# Binder variants against a cis-CaaD-like tautomerase domain

The starting design is a 64-residue minibinder with three helices and a C-terminal tail. It sits against strands and loops of its target, a tautomerase cis-CaaD-like domain-containing protein from Aspergillaceae.

Target sequence: MKSQRNKPRLLLALYARPKYPESYHYALLITPKITAVQNTKSLRAIKYHVKNTIENIKDRISQPWRFERVVIDDINPEPWLLAGVVIGKVVSQEHVERVFGETPVYQVDDPDKDKALTFDCRSWVVDAVERLQKSDVVSSLLGWETLERRAVEYVEGKKRMGRWNAGQDTSVKLRVPIIDWVTESEITT

Starting binder sequence: MTEDERDRAEINELLAQASRNEIDADEAIEKFLEVKKRTKNPKIKDLIKRLVEAYRKMGDPDGK

Backbone model:
């Protein structure tokens, strides 16, 4: 409680979808504070999202939406991760994780057909962020429309500059781009 | 371990690899079809048919 410095950061993470390049997979990350000096080291994160990958249980194939919490030892080699955007500072990780656990996950066969038919990774993240805004467990959190617009504009800008083009020289290991929209400064290019 | 147990374990490992984004849907389909050619168990053949159909319908899942 006495030290308020070096709070963990909440990031909006956008992942590529190779067969749907006009859209992204959305996730939330909690990371330690990110500084340019420490940018030569691995960056550990906890990833929070929903996924609907196929599963087989006793020969029953299904594609249920599932919440996933996974520790990532280093986000830089994380497959398909395009960029992270710092969207706030975490006051209480325990309370943030409680909000994520309480954020509903809908299935295609749920009785509320509007939610069942529209639910996806993005809508879960929207709901989770809006719930965080109401609970004050993340400081400096902007409204979703602003956060999403800025995140997508960042990724699209990098895309226009050829950041992920095929045939790029792979002898140089690139780090995941990170921008802090609270300070409006890029941390990792 | 029986042949059927090996085949089912291979199928489950392929599903886990796809869930971890280690292989894409096209690669998963290809590998499932290799198991289908080898297995003599009609229940495993039918499971693979249904898995291949599922991956073909959805393309990439929203969970990478």
């Amino acid at each position: 409680m006495k030290s308020q410095r070096n709070k963990p950061r909440l990031l909006l993470a956008l992942y590529a979808r190779p067969k749907y390049p006009e859209s992204y997979h959305y996730a939330l990350l909690i990371t330690p504070k990110i500084t340019a000096v420490q940018n030569t080291k691995s960056l550990r994160a906890i990833k929070y999202h929903v996924k609907n990958t196929i599963e087989n249980i006793k020969d029953r194939i299904s594609q249920p939406w599932r919440f996933e919490r996974v520790v990532i030892d280093d986000i830089n080699p994380e497959p398909w991760l395009l960029a992270g955007v710092v969207i706030g500072k975490v006051v209480s990780q325990e309370h943030v994780e409680r909000v994520f656990g309480e954020t509903p996950v809908y299935q295609v066969d749920d009785p509320d057909k509007d939610k069942a038919l529209t639910f996806d990774c993005r809508s879960w993240v929207v709901d989770a962020v809006e719930r965080l805004q109401k609970s004050d467990v993340v400081s400096s959190l902007l409204g979703w429309e602003t956060l999403e617009r800025r995140a997508v504009e960042y990724v699209e800008g990098k895309k226009r500059m050829g950041r992920w083009n095929a045939g790029q020289d792979t002898s140089v290991k690139l780090r995941v781009p990170i921008i802090d929209w609270v300070t409006e400064s890029e941390i990792t290019t | 371990m029986t042949e059927d147990e090996r085949d089912r374990a291979e199928i489950n490992e392929l599903l886990a690899q796809a869930s971890r984004n280690e292989i894409d849907a096209d690669e998963a389909i290809e590998k499932f079809l290799e198991v289908k050619k080898r297995t003599k168990n009609p229940k495993i053949k039918d499971l693979i048919k249904r898995l291949v159909e599922a991956y073909r319908k959805m393309g990439d899942p929203d969970g990478k």

The binder's Leu15, Leu47, Leu51 and Tyr55 cover a patch around target Ile54, Asn56 and Ile61. Binder Arg8 and Asp26 form salt bridges with target Asp59 and Lys19, respectively, while the tail reaches target His25 and Lys47.

All structures and binding outcomes here are computed predictions, with no experiments behind them. Each round alters the running best, initially this design. Residues belong to the binder unless marked as the target's.

## Round 1

Q: How should the variant with Leu51 to Tyr and Lys64 to Met rank against the running best?

A: Far below it in predicted binding. Leu51 in helix 3 rests against target Ile61, and the backbone of Lys64 hydrogen-bonds to target Lys47. The variant cannot be placed reliably, so its contacts are unknown and neither change can be singled out.

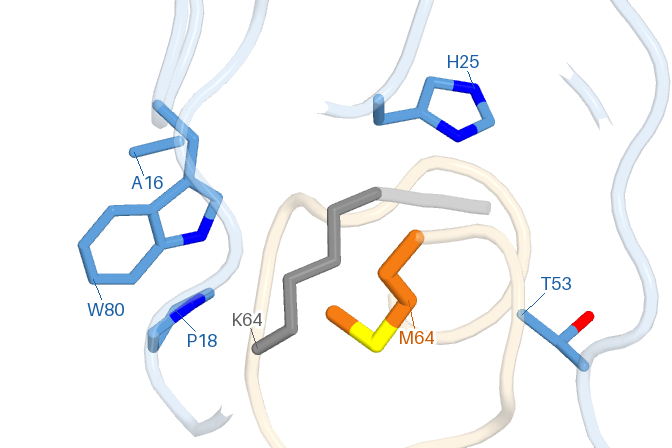
Lys64 to Met, with the old side chain gray, the new one orange, and target residues including Pro18, His25 and Trp80 blue. Here and below, any dashes link polar atoms that lie close in one sampled model; the text counts only contacts that most of the models share.

## Round 2

Q: Is binding impaired by Leu47 to Tyr with Asp62 to Glu?

A: Yes, predicted binding is severely impaired. Leu47 in helix 3 nestles against target Asn56, Asp59 and Ile61, while Asp62 in the tail hydrogen-bonds to target His25. Tyrosine may fit the leucine's space poorly, but there is no dependable pose to check.

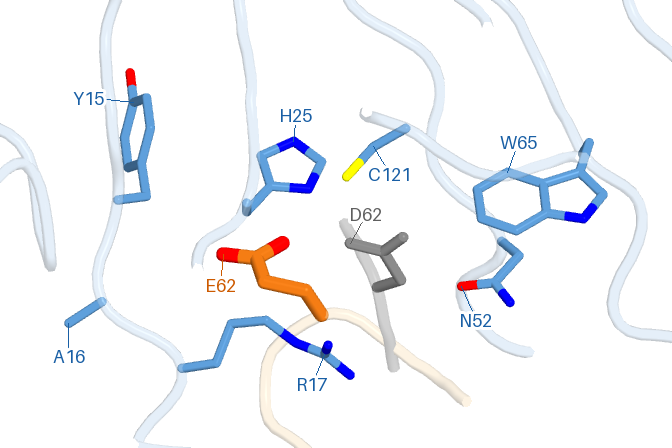
Asp62 to Glu, shown with target Arg17, His25, Asn52 and Trp65.

## Round 3

Q: Could Leu15 to Tyr with Asp62 to Glu give the binder a tighter hold?

A: No, a much looser hold is predicted. Leu15 in helix 1 lies against target Ile54 and Asn56, where an aromatic ring might cause crowding. The variant's placement is uncertain, and the longer acid at position 62 could also contribute.

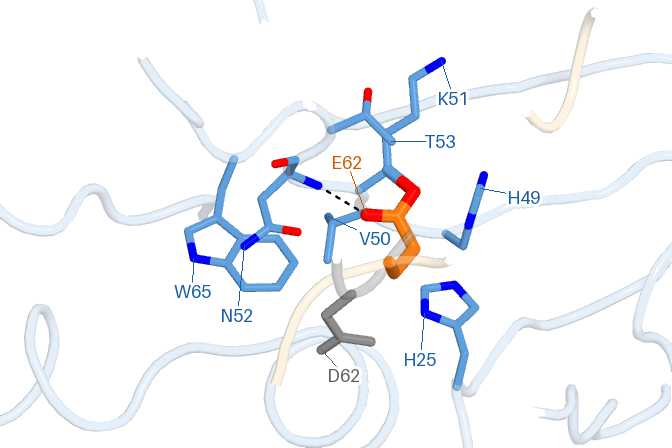
Asp62 to Glu, shown with target His25, His49, Lys51 and Asn52.

## Round 4

Q: Would Ser19 to Tyr and Leu51 to Met strengthen the binder's grip?

A: No, the modelled grip weakens sharply. The small hydroxyl side chain of Ser19 in helix 1 hydrogen-bonds to target Lys51 and Thr53. Tyrosine probably cannot reproduce that geometry, and methionine may fit target Ile61 less well than leucine. No trustworthy pose emerges to test either idea.

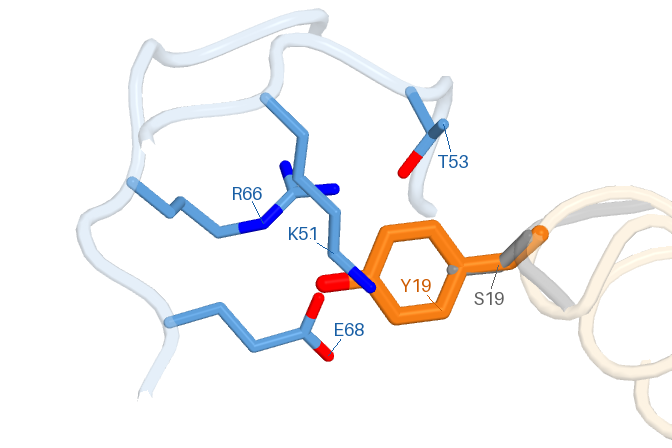
Ser19 to Tyr, with target Lys51, Thr53, Arg66 and Glu68.

## Round 5

Q: Do Leu47 to Phe and Asp60 to Glu help or harm binding?

A: They harm predicted binding greatly. Asp60 in the tail touches target Lys19 and hydrogen-bonds to its backbone, while Leu47 sits by target Ile61. Both replacements keep the general chemistry, suggesting that shape matters at one site or both, though the new contacts are unresolved.

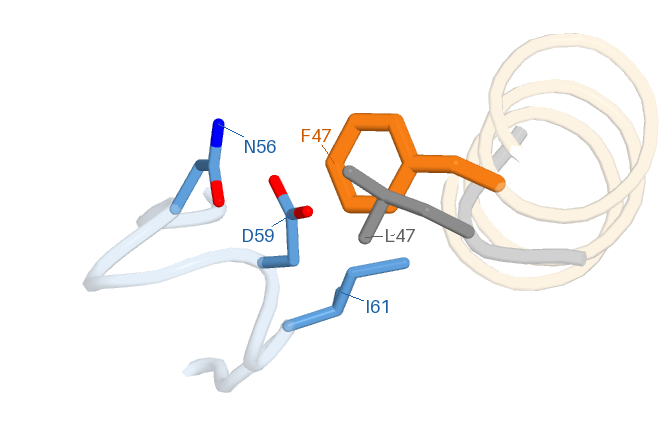
Leu47 to Phe, with target Asn56, Asp59 and Ile61.

## Round 6

Q: Where does Ser19 to Leu with Leu51 to Trp rank against the running best?

A: Far below it in computed binding. Leucine lacks the hydroxyl that Ser19 offers target Lys51 and Thr53, and tryptophan is much bulkier than the leucine beside target Ile61. Either could explain why no convincing bound arrangement appears.

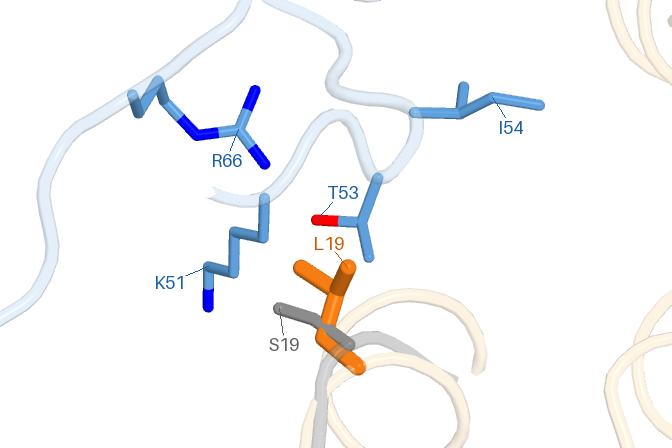
Ser19 to Leu, with target Lys51, Thr53, Ile54 and Arg66.

## Round 7

Q: Is binding impaired by Asn12 to Thr and Tyr55 to Glu?

A: Yes, heavily, according to the prediction. Asn12 in helix 1 only grazes target Asn56, whereas Tyr55 in helix 3 leans on target Ile54. A carboxylate is plausibly a poor partner for that nonpolar side chain, but the changes come together and the variant's pose is uncertain.

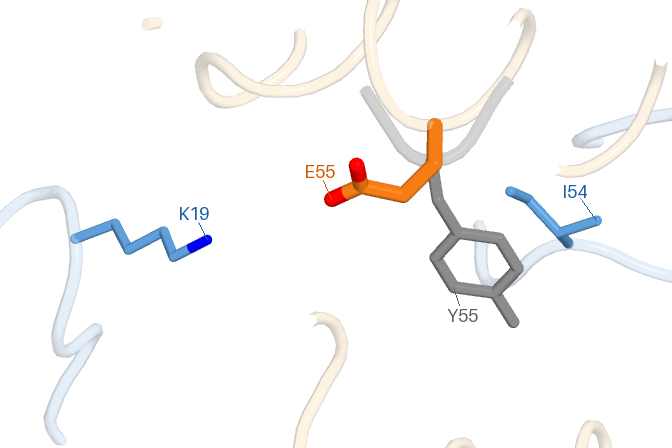
Tyr55 to Glu, with target Lys19 and Ile54.

## Round 8

Q: Could Gly59 to Asp and Gly63 to Asp tighten the hold?

A: No, the predicted hold stays similar. Both tail glycines merely brush the target. In a shifted pose, Asp59 rests on target Lys19 and Asp63 finds no lasting partner. Asp60 trades packing against target Lys19 for a backbone hydrogen bond to target Tyr20, and Pro61 leaves target Thr53. Gains and losses seem to cancel, and the starting design remains the running best.

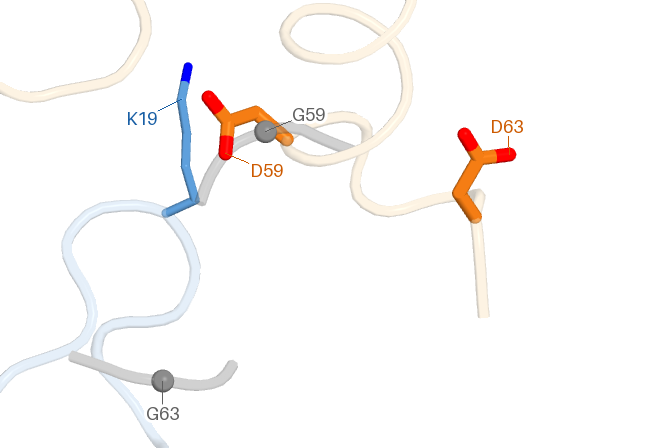
Gly59 to Asp and Gly63 to Asp, with target Lys19.

## Round 9

Q: Would Leu47 to Ala and Asp60 to Ser strengthen the grip?

A: No, the grip is expected to be far weaker. Alanine probably cannot cover target Asn56, Asp59 and Ile61 as leucine does, and serine may miss the backbone of target Lys19. Without a reliable pose, both explanations stay tentative.

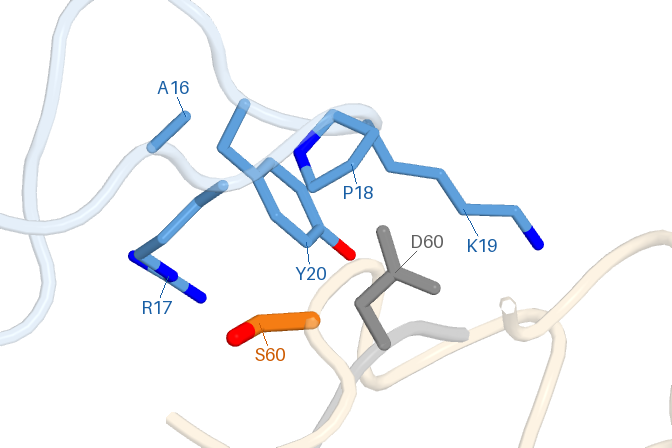
Asp60 to Ser, with the target stretch from Ala16 to Tyr20.

## Round 10

Q: Do Ala25 to Asp and Met58 to Ser help or harm binding?

A: They help predicted binding, and both enter the running best. Ala25 in helix 2 hardly reaches target Lys19, but Asp25 forms a salt bridge with it. Ser58 gives up methionine's packing against target Gln63 and a backbone hydrogen bond to target Tyr20, and Asp60 stops resting on target Lys19. The new charge pair may outweigh these losses, although neither change is tested alone.

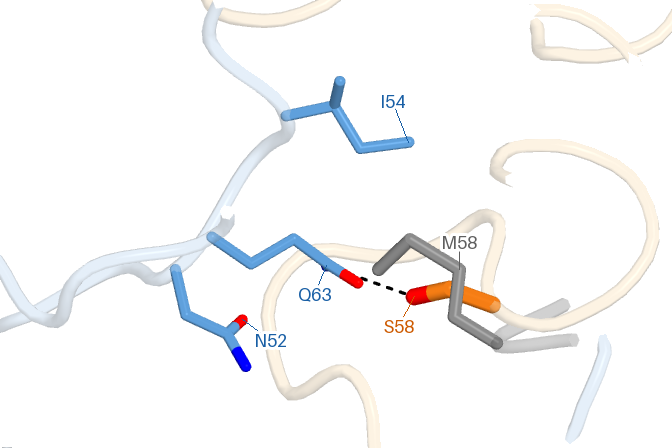
Met58 to Ser, with target Asn52, Ile54 and Gln63.

## Round 11

Q: How should Asp24 to Val with Gly63 to Ile be ranked?

A: Level with the running best in predicted binding, so neither is kept. Val24, in a loop, meets target Trp80, where aspartate has no steady partner. Ile63 loses glycine's backbone hydrogen bond to target Asn52, perhaps offsetting that nonpolar contact.

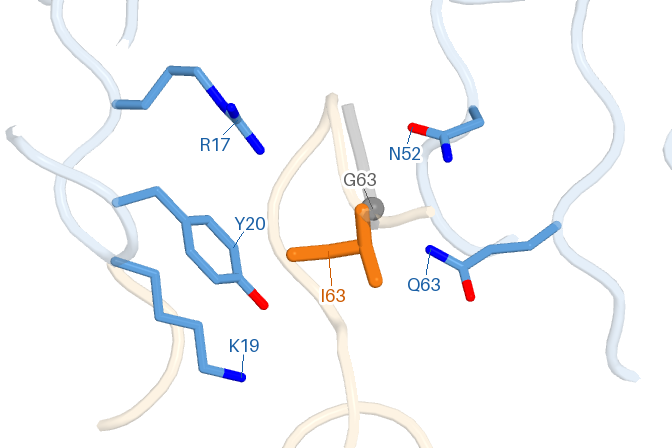
Gly63 to Ile, with target Arg17, Lys19 and Asn52.

## Round 12

Q: Is binding impaired by Lys57 to Ser and Asp62 to Ala?

A: No, predicted binding is preserved, and the running best stands. Position 57 in helix 3 makes no lasting contact with either side chain. Asp62 hydrogen-bonds to target His25 and touches target Cys121, whereas alanine only skims the area. The aspartate therefore seems to contribute little overall.

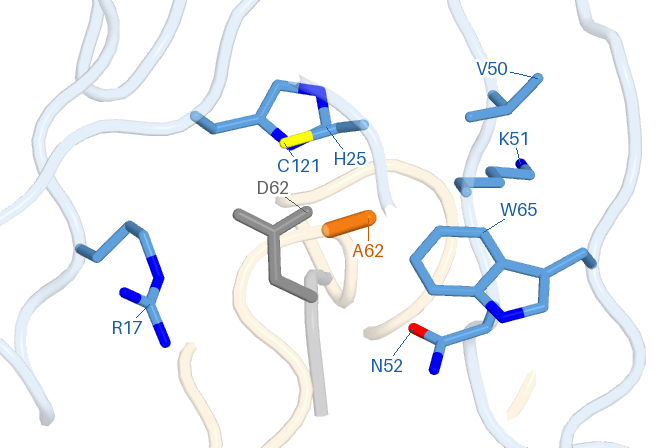
Asp62 to Ala, with target His25, Asn52 and Cys121.

## Round 13

Q: Could Leu51 to Asp and Ala54 to Ile give a tighter hold?

A: No, the computed hold is far looser. Aspartate would put a charge against the nonpolar target Ile61. Ala54 in helix 3 lightly touches target Ile54 and Ile61, so a branched replacement might crowd them. These are inferences, since the variant has no well-defined placement.

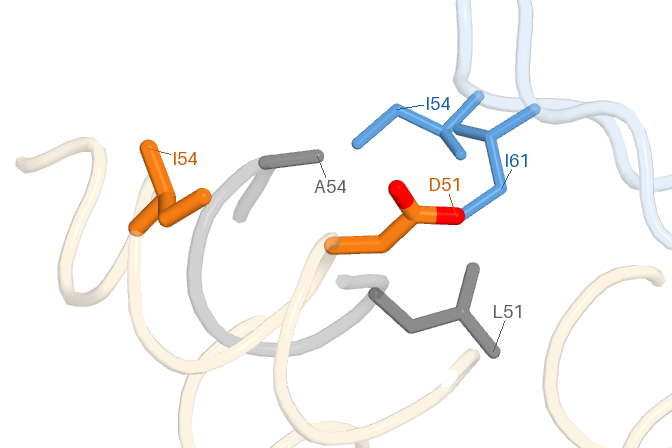
Leu51 to Asp and Ala54 to Ile, with target Ile54 and Ile61.

## Round 14

Q: Would Gly59 to Asp and Asp62 to Glu strengthen the grip?

A: No, predicted binding stays roughly where it is, and neither is kept. Asp59 gains a backbone hydrogen bond to target Tyr20. Glu62 exchanges target His25 and Cys121 for target Asn52 and Trp65, while Asn12 loses a hydrogen bond to target Asn56. Glutamate's tolerance here suggests that the leucine replacements are the larger problem in rounds 2 and 3.

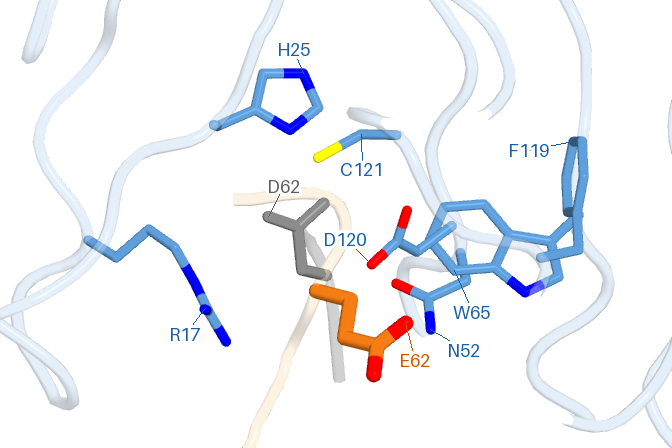
Asp62 to Glu, with target His25, Asn52, Trp65 and Cys121.

## Round 15

Q: Do Ser58 to Met and Asp62 to Phe help or harm binding?

A: They help predicted binding greatly, and both are carried forward. Where Asp62 meets target His25 and Cys121, Phe62 settles among target Tyr15, His25, His49 and Trp80, and its backbone hydrogen-bonds to that of target Asn52. This cluster of rings plausibly suits an aromatic partner. The restored Met58 reaches target Ile54, replacing serine's glancing contacts, so the credit belongs to the pair.

Elsewhere, Pro61 gains packing against target Pro18 and Trp80. Losses include Asn21's contact with target Trp80 and the salt bridge from Asp25 to target Lys19.

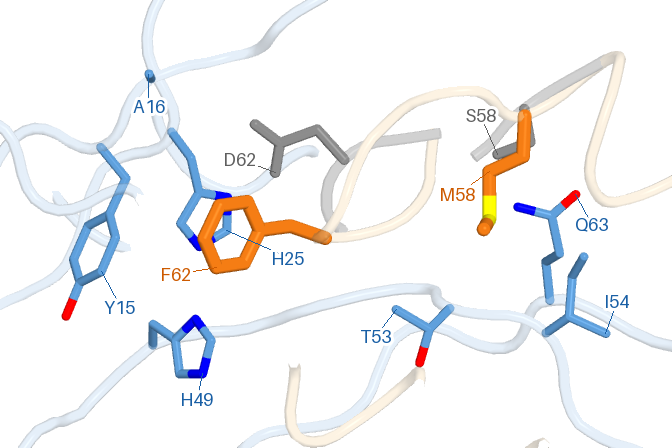
Asp62 to Phe and Ser58 to Met, with target Tyr15, His25, His49 and Ile54.

## Round 16

Q: Where does Arg8 to Asn with Asn12 to Leu rank against the running best?

A: Far below it in modelled binding. In helix 1, Arg8 forms a salt bridge with target Asp59 and Asn12 hydrogen-bonds to target Asn56. Neither replacement keeps a steady contact. Ser19 and Arg50 also lose hydrogen bonds, to target Thr53 and Asp59 respectively. Extra packing by Arg50 and Met58 apparently cannot replace these polar links.

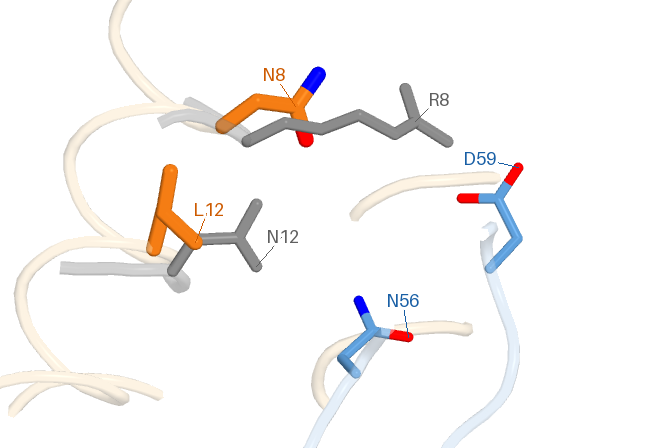
Arg8 to Asn and Asn12 to Leu, with target Asn56 and Asp59.

## Round 17

Q: Is binding impaired by Phe62 to Glu and Lys64 to Asn?

A: Yes, predicted binding falls steeply. Glu62 still touches target His25 and His49 and gains a salt bridge to target Lys47, but it loses target Tyr15 and Trp80 and lies near the negative target Glu68. Asn64 keeps a backbone hydrogen bond to target Asn52 and removes a positive charge near target Arg17, yet gives up packing against target Trp65 and a salt bridge to target Asp120. Either set of losses could explain the drop.

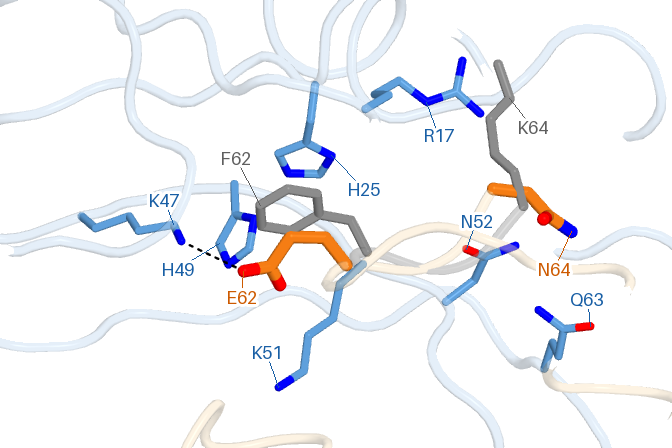
Phe62 to Glu and Lys64 to Asn, with target Arg17, His25, Lys47, His49 and Asn52.

## Round 18

Q: Could Asn21 to Leu and Phe32 to Leu tighten the hold?

A: Yes, a tighter hold is predicted, and both are kept. In the loop after helix 1, Asn21 touches target Pro79, whereas Leu21 covers both target Pro79 and Trp80, rings that suit a nonpolar neighbour. Arg50 also gains packing against target Ile61. Position 32 in helix 2 has no steady target contact before or after, so contacts cannot explain any share it has in the gain.

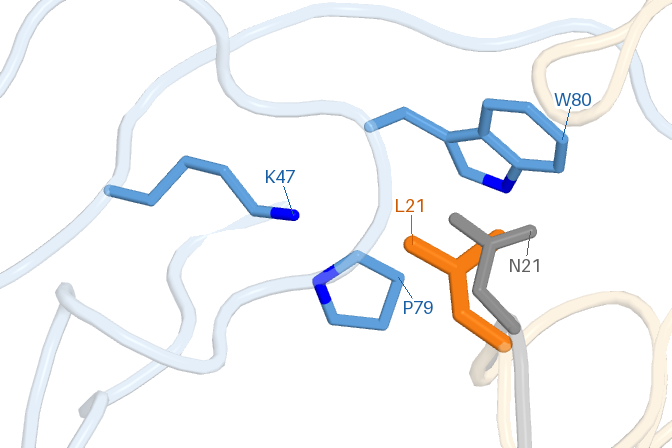
Asn21 to Leu, with target Lys47, Pro79 and Trp80.

## What the target favors

The round 18 variant is the best overall, with predicted binding far better than the start's. It carries Asn21 to Leu, Ala25 to Asp, Phe32 to Leu and Asp62 to Phe, and its interface is modelled with confidence.

Final binder sequence: MTEDERDRAEINELLAQASRLEIDDDEAIEKLLEVKKRTKNPKIKDLIKRLVEAYRKMGDPFGK

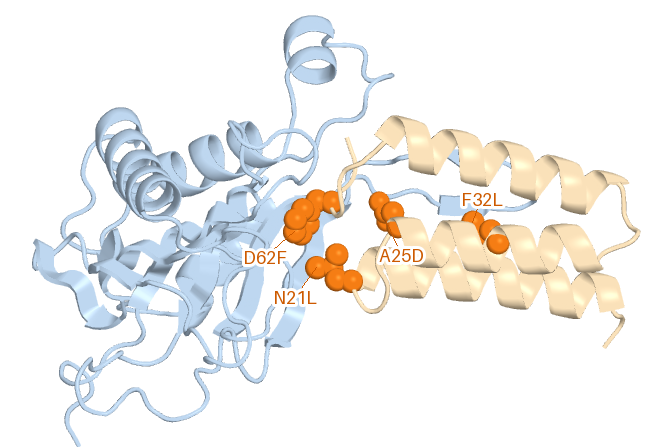
The final complex, with the target pale blue, the binder pale orange and side chains that differ from the start as orange spheres.

The predictions favor a closely fitting nonpolar face over the target stretch from Ile54 to Ile61: leucines at binder positions 15, 47 and 51, supported by Ala54, Tyr55 and Met58. Around it, they favor a positive Arg8 for target Asp59, a polar Asn12 for target Asn56, and a small hydrogen-bonding Ser19 for target Lys51 and Thr53.

In the loop and tail, they favor a nonpolar residue at 21 beside target Pro79 and Trp80, and an aromatic ring at 62 among target Tyr15, His25, His49 and Trp80. Asp60 and Lys64 supply charge partners for target Arg17 and Asp120.

Because the changes come in pairs, each preference is an inference. The predictions weigh against aromatic bulk at 15, 47 or 51, a small residue at 47, a large one at 19, acids at 51 or 55 or in place of Phe62, and loss of the polar contacts at 8 and 12.